# Design review: an antibody Fv against a multiubiquitin domain-containing protein

The target was a bacterial multiubiquitin domain-containing protein, possibly just one domain of it. All structures and binding outcomes here were computed, and none was measured in an assay.

Target sequence: MPETETKESAEKRPHKFHIKIDRAEYTVTEKVMTGAELRHVPPMPIGADRDLFEVIPGKPDRLIGDTDGVEIHDGIRFFTAPRQINPGA

Starting Fv: VH: EVQLVQSGAEVKEPGSSVKVSCKASGGTSSKSAISWVRQAPGQGLEWMGVIQRTVDTANYAQKFQGRVTITADESTTTVYMELSSLRSDDTALYYCARLNSKFSLSGAIYWFFDPWGQGTLVTVSS VL: AIRMTQSPSSLSASVGDRVTITCRASQSIGSELNWYQQKPGKAPKVLIYGAKNLESGVPSRFSGSGSGTDFTLTISRLQPEDFATYYCQQLFSPDRSFGGGTKVEIK

A model of the two together, with the target as the first chain:
């Protein structure tokens, strides 16, 4: 895991979830996260020039708005793409 | 304990380029994000850009866009910052810093720069 | 880009004084603000991350407060080793901007 997290701070009794955003893995501890919160998980926040999507196996990708809540499970995957008119929102 | 060790001081002519290295030591080969920050004599800190090796991307402050390039060597845990078209007001101490993180008690993640390299003085003669 | 305005730019204080430094963001940054200490000839060192969380090994006389646009670093009882320059930095937006710094000098 190429995450920059140090050993000293990740250990809490809360459940830890390993998530992917684009090609990188992160650890989060919240069962529900908004799109805004997810955008701030990486070391560089995901800017407004990009859309955030949840990958749902067997279904179309879900566009995540800043206030949309997402139930987090271990192995959940997201990706970002440049915000543009062509993608359906 | 991770340490960041930077290359030595440089004296450069206006119009030339400088390439400063930043090597992690005392830890595993990590794909930590590395930022560059400069400080002109007697002045404050100025963020220049970042490389995120986990997603193979670099981002630059608008002021330096087009003049700065930040790269990484996969094999040596070394990050480089190159600044081109140097001018006298580029005289500064250049730092690399690792983006580190901690969770709050509520589970929120917070990023910060720790550790920092020792700094590399670049002097552009006028 | 988010501008960070730090005040005062310098101050003079005596050992034992309570020192307060402020940082104002041009737009809300939530709690994504860090405080760094820099002594002459040294790299900056993180004191506080996420507005109020004290980094390991930093004395408890340092505290941080605030959210949104207005943030404060307080040194409750200034010590000789605290004469330094202090910087805030926002990490809410990609531009990662620093405040202009506050030099704390001996009176």
């Amino acid at each position: 895991m190429p995450e920059t997290e140090t050993k000293e701070s990740a250990e809490k009794r809360p459940h830890k979830f390993h998530i992917k955003i684009d090609r990188a893995e992160y650890t989060v501890t919240e069962k529900v996260m908004t799109g805004a919160e997810l955008r701030h998980v990486p070391p560089m926040p995901i800017g407004a020039d990009r859309d955030l999507f949840e990958v749902i196996p067997g279904k179309p990708d879900r566009l995540i708005g800043d206030t949309d809540g997402v139930e987090i499970h271990d192995g959940i995957r997201f990706f970002t793409a440049p915000r543009q008119i062509n993608p359906g929102a | 304990e991770v340490q960041l060790v930077q290359s030595g001081a440089e004296v450069k002519e206006p119009g030339s380029s400088v390439k400063v290295s930043c090597k992690a030591s005392g830890g595993t080969s990590s794909k930590s994000a590395i930022s560059w920050v400069r400080q002109a004599p007697g002045q404050g800190l100025e963020w220049m850009g970042v490389i995120q090796r986990t997603v193979d991307t670099a981002n630059y402050a608008q002021k330096f866009q087009g003049r700065v390039t930040i790269t990484a060597d996969e094999s040596t845990t070394t990050v480089y910052m190159e600044l081109s078209s140097l001018r006298s007001d580029d005289t500064a101490l250049y730092y690399c810093a690792r983006l580190n993180s901690k969770f709050s008690l509520s589970g929120a993640i917070y990023w910060f720069f720790d550790p920092w390299g020792q700094g590399t003085l670049v002097t552009v003669s006028s | 880009a988010i501008r960070m305005t730090q005040s005062p730019s310098s101050l003079s204080a005596s050992v034992g004084d309570r020192v307060t430094i402020t940082c104002r963001a041009s737009q809300s940054i939530g709690s994504e603000l860090n405080w760094y200490q820099q002594k002459p000839g040294k790299a900056p060192k993180v004191l506080i991350y996420g507005a109020k969380n004290l980094e390991s090994g930093v004395p408890s006389r340092f505290s941080g407060s605030g959210s949104g646009t207005d943030f404060t670093l307080t040194i409750s009882r200034l010590q000789p080793e605290d004469f330094a320059t202090y910087y805030c930095q926002q990490l809410f937006s990609p531009d990662r901007s620093f405040g202009g710094g506050t030099k704390v000098e001996i009176k």

Numbering runs sequentially along each chain, without an antibody numbering scheme.

The site centred on the target's helical His40 and the following loop, Val41 to Pro45, with strand residues Thr27 and Val28 alongside. In the starting Fv, heavy-chain residues surrounded target Pro42, Pro43 and Met44, while the light chain reached His40, Pro43, Met44 and Pro45. Each trial mutated the incumbent, the best design up to that point.

## 1. Heavy S101T and light P94A

In the heavy S101T, light P94A variant, predicted recognition of the target was far poorer than in the starting design. Light Pro94 in CDR-L3 had rested against target Pro45, while heavy Ser101 in CDR-H3 only grazed target Thr6. The variant could not be placed reliably. Alanine offers less surface and rigidity than proline, but neither mutation was isolated.

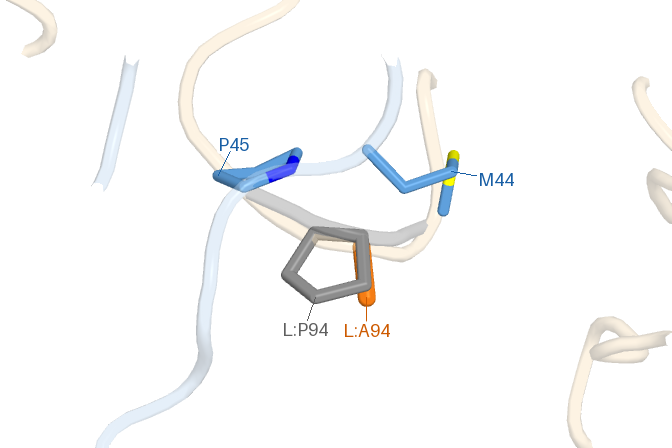
Light P94A overlaid on the earlier pose, with the old side chain gray, the new one orange and target Met44 and Pro45 blue. Dashes in these pictures mark polar contacts in a single prediction; a bond that most other predictions lack is treated as absent in the text.

## 2. Heavy K31R

In the presence of heavy K31R, modelled binding appeared greatly diminished. Lys31 in CDR-H1 had no stable target contact, and arginine preserves its charge, yet the complex became uncertain. The contacts did not explain this.

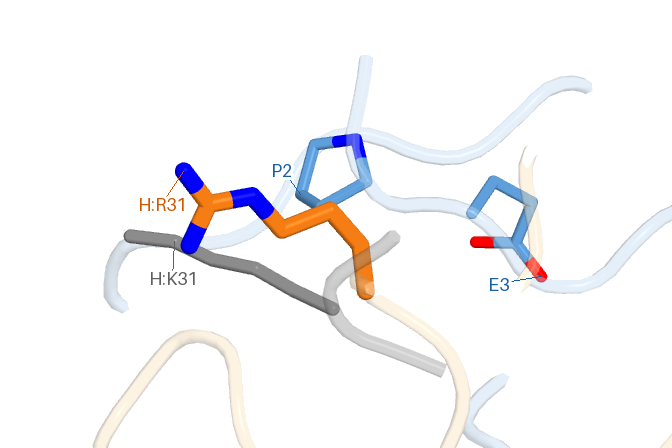
Heavy K31R overlaid on the earlier pose, with target Pro2 and Glu3.

## 3. Heavy V50Q and light L91M

With heavy V50Q and light L91M installed, the Fv was predicted to be a far inferior binder. Heavy Val50 in CDR-H2 had lain against target Met44, and light Leu91 in CDR-L3 had brushed target Pro45. No dependable binding mode remained. A longer, polar glutamine may suit methionine poorly, though either mutation could have been responsible.

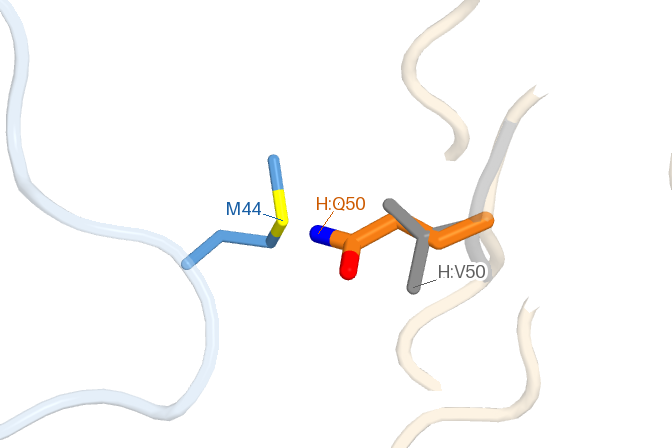
Heavy V50Q overlaid on the earlier pose, with target Met44.

## 4. Light P94S and R96F

Applied together, light P94S and R96F were predicted to be highly detrimental to binding. In CDR-L3, Pro94 had contacted target Pro45, while Arg96 hydrogen-bonded to the target's Pro43 backbone and lay against Met44. The variant's placement was uncertain. Phenylalanine cannot supply that bond, but this pairing could not apportion blame.

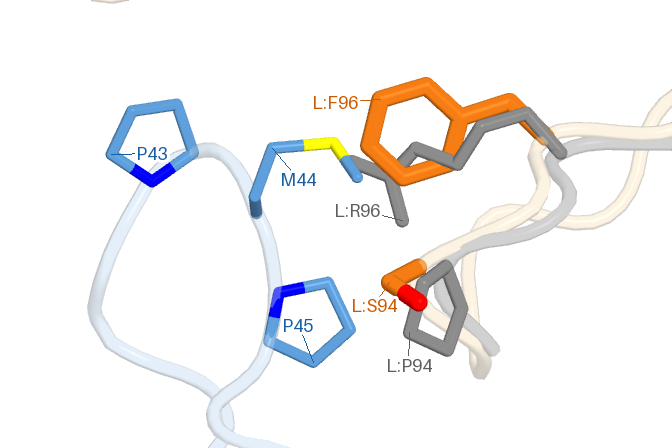
Light R96F and P94S overlaid on the earlier pose, with target Pro43, Met44 and Pro45.

## 5. Heavy A108K

Variant heavy A108K behaved computationally as an improved binder and became the incumbent. Neither alanine nor lysine at this CDR-H3 position made a lasting target contact. An effect on loop shape or overall charge was possible, but the contacts offered no explanation.

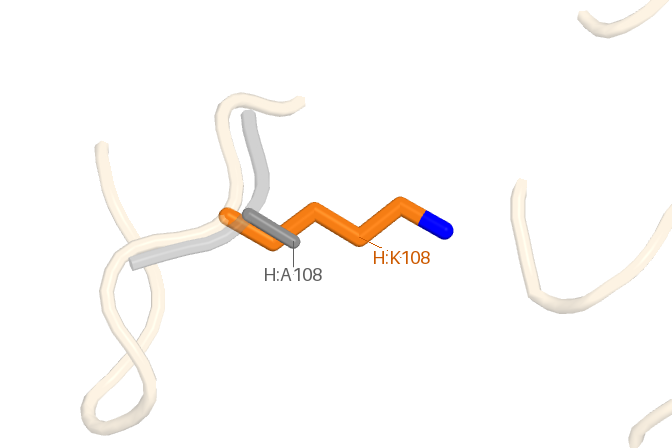
Heavy A108K, with no target residue close enough to draw.

## 6. Heavy S101N

Heavy S101N was predicted to be probably indistinguishable from the incumbent and was not kept. Neither serine nor asparagine engaged the target consistently in this background, so exchanging these small polar residues apparently mattered little.

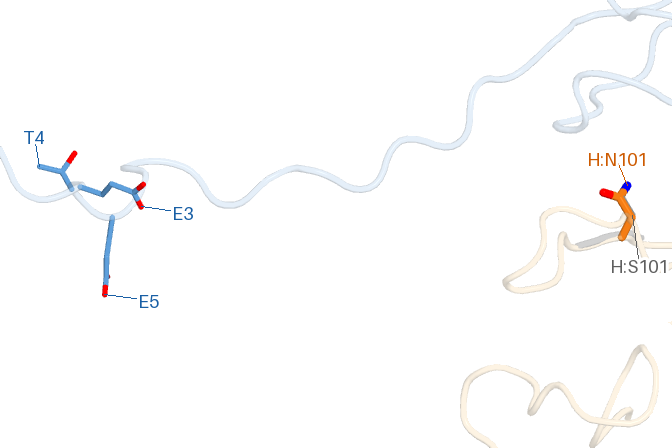
Heavy S101N with target Glu3, Thr4 and Glu5.

## 7. Heavy R53H and N59L

In the heavy R53H, N59L variant, computed recognition was much poorer than in the incumbent. Of these CDR-H2 residues, Asn59 had touched target Met44, while Arg53 had no regular partner. The variant lacked a trustworthy placement. Leucine might have fitted poorly beside Met44, or losing arginine might have altered the loop.

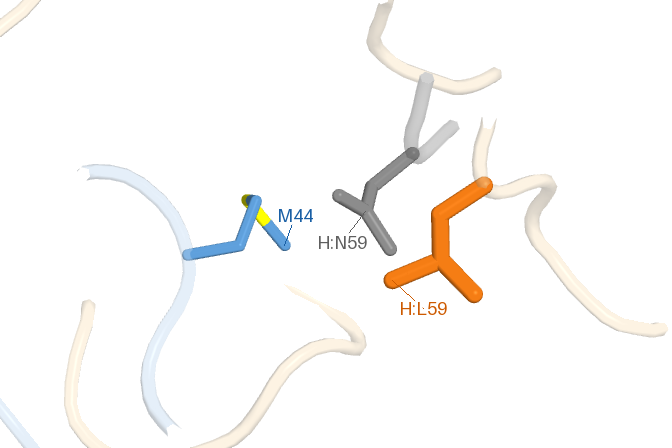
Heavy N59L with target Met44.

## 8. Heavy N100K and light F92M

In the presence of heavy N100K and light F92M, predicted binding appeared essentially unaffected, and the incumbent stayed. Heavy position 100 in CDR-H3 made no sustained contact with either side chain. Light Phe92 in CDR-L3 had leaned on target His40, whereas methionine only skimmed His40 and Pro45. The ring may have been dispensable, unless the lysine compensated.

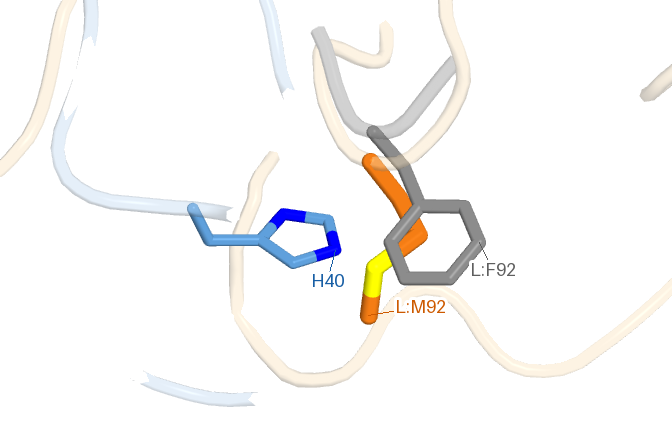
Light F92M with target His40.

## 9. Heavy W111Y

With heavy W111Y installed, the Fv was expected to prove a far inferior binder. Trp111 in CDR-H3 had hydrogen-bonded to the target backbone at Val41 and Pro42 and covered Pro42 and Pro43. Tyrosine left the complex poorly defined. Its smaller ring and differently placed donor probably could not reproduce the indole's fit.

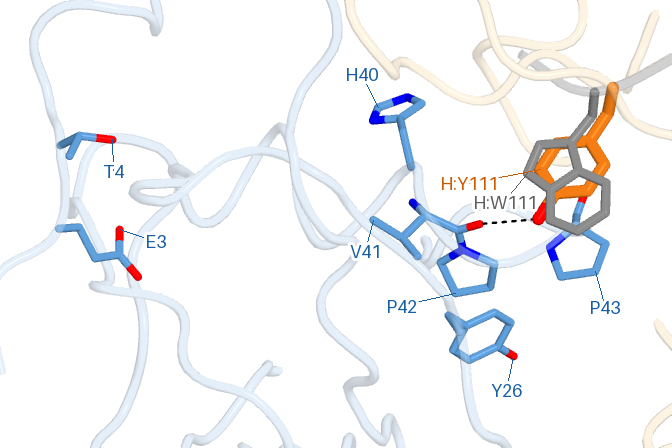
Heavy W111Y with target residues including His40, Val41, Pro42 and Pro43.

## 10. Light P94T

Applied to the incumbent, light P94T was predicted to benefit binding and was carried forward. Proline had contacted target Pro45, while threonine reached both Met44 and Pro45 as the pose shifted. Its branched side chain may have offered surface that alanine and serine lacked, although those had been tried only alongside other mutations.

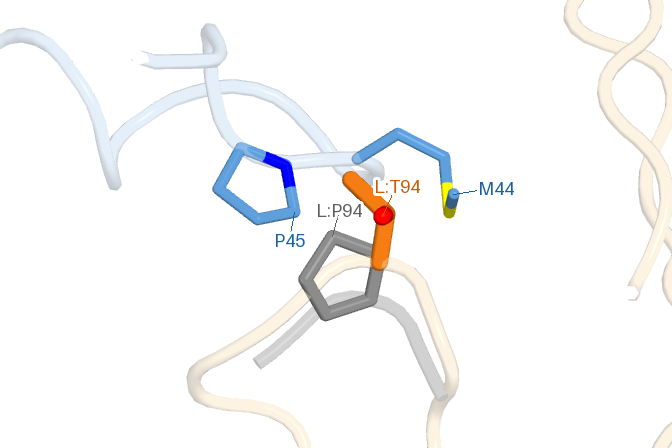
Light P94T with target Met44 and Pro45.

## 11. Heavy V50L

Variant heavy V50L behaved in the model as a severely compromised binder. Leucine still met target Met44, but the pose moved, separating heavy Gln52 from Met44 and light Thr94 from target Pro45. The larger side chain probably crowded the methionine at its neighbours' expense.

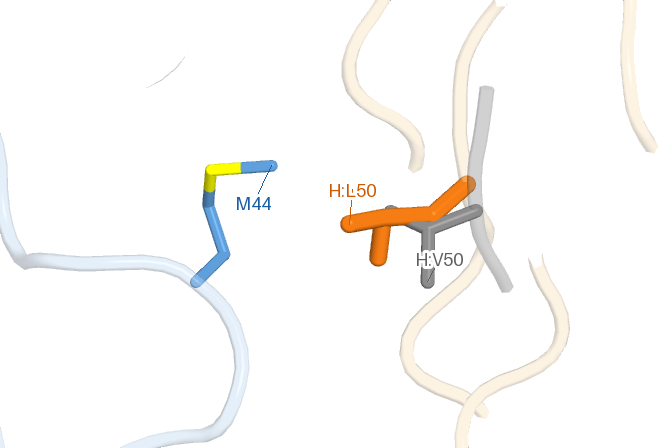
Heavy V50L with target Met44.

## 12. Light R96F

Light R96F was flagged in the prediction as probably much looser than the incumbent. It removed the arginine that bonded to the target's Pro43 backbone and flanked Met44, and no convincing complex emerged. A hydrophobic ring apparently could not replace a flexible hydrogen-bond donor, which could also have accounted for trial 4.

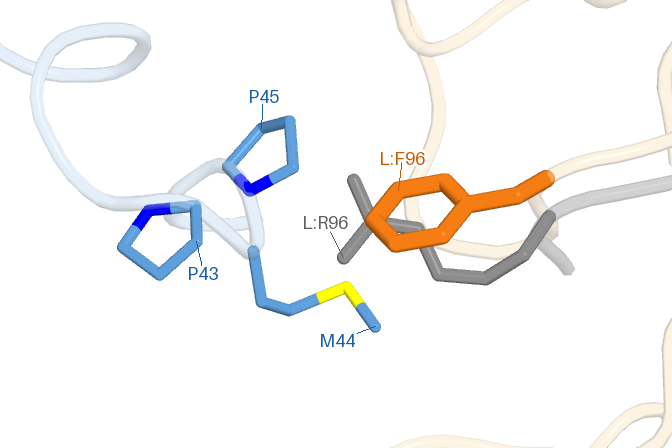
Light R96F with target Pro43, Met44 and Pro45.

## 13. Light Y49Q

In the light Y49Q variant, modelled recognition was poorer than in the incumbent. This framework position had no persistent target contact before or after. Tyrosine may have supported nearby loops, but the contacts left the loss unexplained.

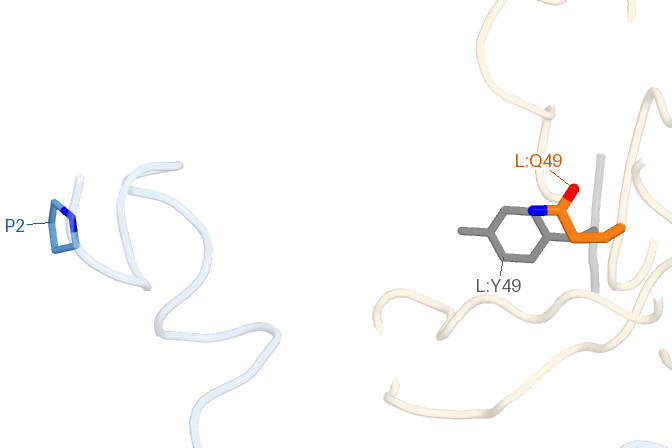
Light Y49Q with target Pro2.

## 14. Heavy T54A and L99K

In the presence of heavy T54A and L99K, computed binding appeared sharply diminished. Thr54 in CDR-H2 had only marginal contact with target Arg23 and Ala24, whereas Leu99 in CDR-H3 sat against target Pro43. The variant found no reliable position. A charge beside the nonpolar proline ring was the likelier cause, though it was not tested alone.

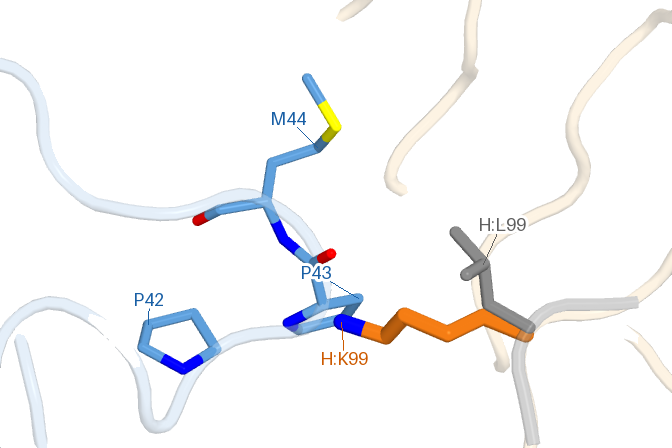
Heavy L99K overlaid on the earlier pose, with target Pro42, Pro43 and Met44.

## 15. Heavy V50I

With heavy V50I installed, the Fv was predicted to be an inferior binder. Isoleucine kept contact with target Met44, but the pose shifted, and heavy Gln52 and light Thr94 again lost target Met44 and Pro45 respectively. Valine-like branching may have made the penalty milder than leucine's, yet one extra carbon still seemed too much.

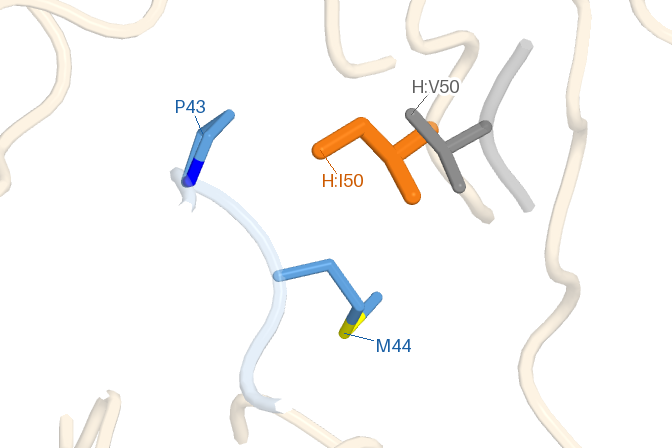
Heavy V50I with target Pro43 and Met44.

## 16. Heavy T57M and light E32Y

Applied together, heavy T57M and light E32Y were predicted to be highly beneficial for binding, and both entered the incumbent. In CDR-L1, light Tyr32 stayed against target His40 but lost the hydrogen bond that glutamate had made. Meanwhile, the light Phe92 backbone gained a hydrogen bond to His40, and heavy Ile109 reached target Val41.

Heavy position 57 in CDR-H2 had no steady partner as threonine or methionine. An aromatic face may have seated the histidine better, but neither mutation could be credited alone.

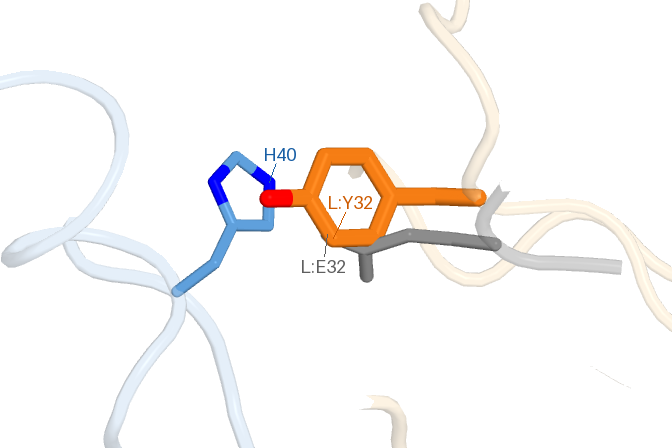
Light E32Y with target His40.

## 17. Light L54V

Variant light L54V behaved in the prediction as roughly equivalent to the incumbent and was not retained. Neither residue at this CDR-L2 position held a target contact, consistent with tolerance of a smaller hydrophobic side chain.

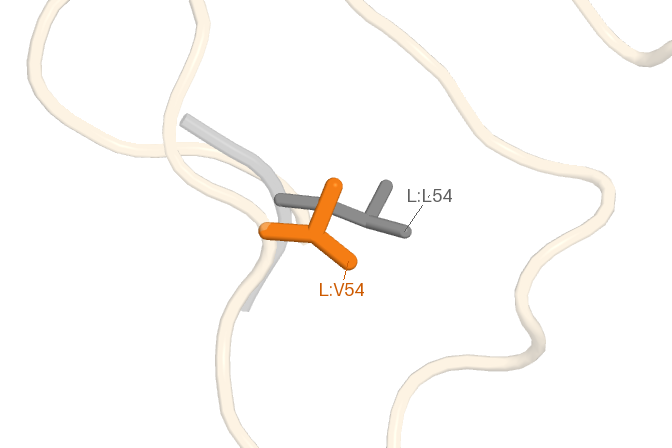
Light L54V, with no target residue near enough to show.

## The best design and what the target wants

The best design came from trial 16 and carried heavy T57M and A108K with light E32Y and P94T. It was predicted to bind far better than the start, with a confidently modelled interface.

Final Fv: VH: EVQLVQSGAEVKEPGSSVKVSCKASGGTSSKSAISWVRQAPGQGLEWMGVIQRTVDMANYAQKFQGRVTITADESTTTVYMELSSLRSDDTALYYCARLNSKFSLSGKIYWFFDPWGQGTLVTVSS VL: AIRMTQSPSSLSASVGDRVTITCRASQSIGSYLNWYQQKPGKAPKVLIYGAKNLESGVPSRFSGSGSGTDFTLTISRLQPEDFATYYCQQLFSTDRSFGGGTKVEIK

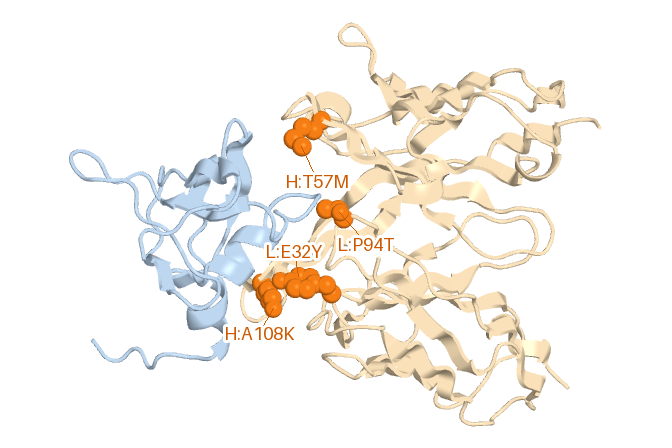
The whole final complex, with the target pale blue, the binder pale orange and side chains that differ from the start as orange spheres.

The predictions favored a close fit around target His40 to Pro45, combining nonpolar surface with hydrogen bonds to the target backbone. Heavy Trp111 and light Arg96 supplied both, and aromatic substitutes failed at each. Target Pro43 lay among heavy Ala33, Gln52, Leu99 and Trp111. Target Met44 favored a compact valine at heavy 50, accompanied by heavy Trp47 and Gln52, and threonine at light 94, which also reached Pro45.

Target His40 was flanked by aromatic light Tyr32 and Phe92, though neither ring was shown to be essential. At the edge, heavy Ile109 met target Val41, heavy Phe103 covered target Thr27 to Thr29, and the heavy Gly107 backbone bonded to Thr29. Heavy Lys108 and Met57 belonged to the favored design without steady contacts of their own.

The predictions argued against enlarging heavy Val50, replacing heavy Trp111 or light Arg96 and, less certainly, placing a charge at heavy 99. They also favored keeping heavy Lys31 and light Tyr49, where substitution was costly despite the absence of stable target contacts.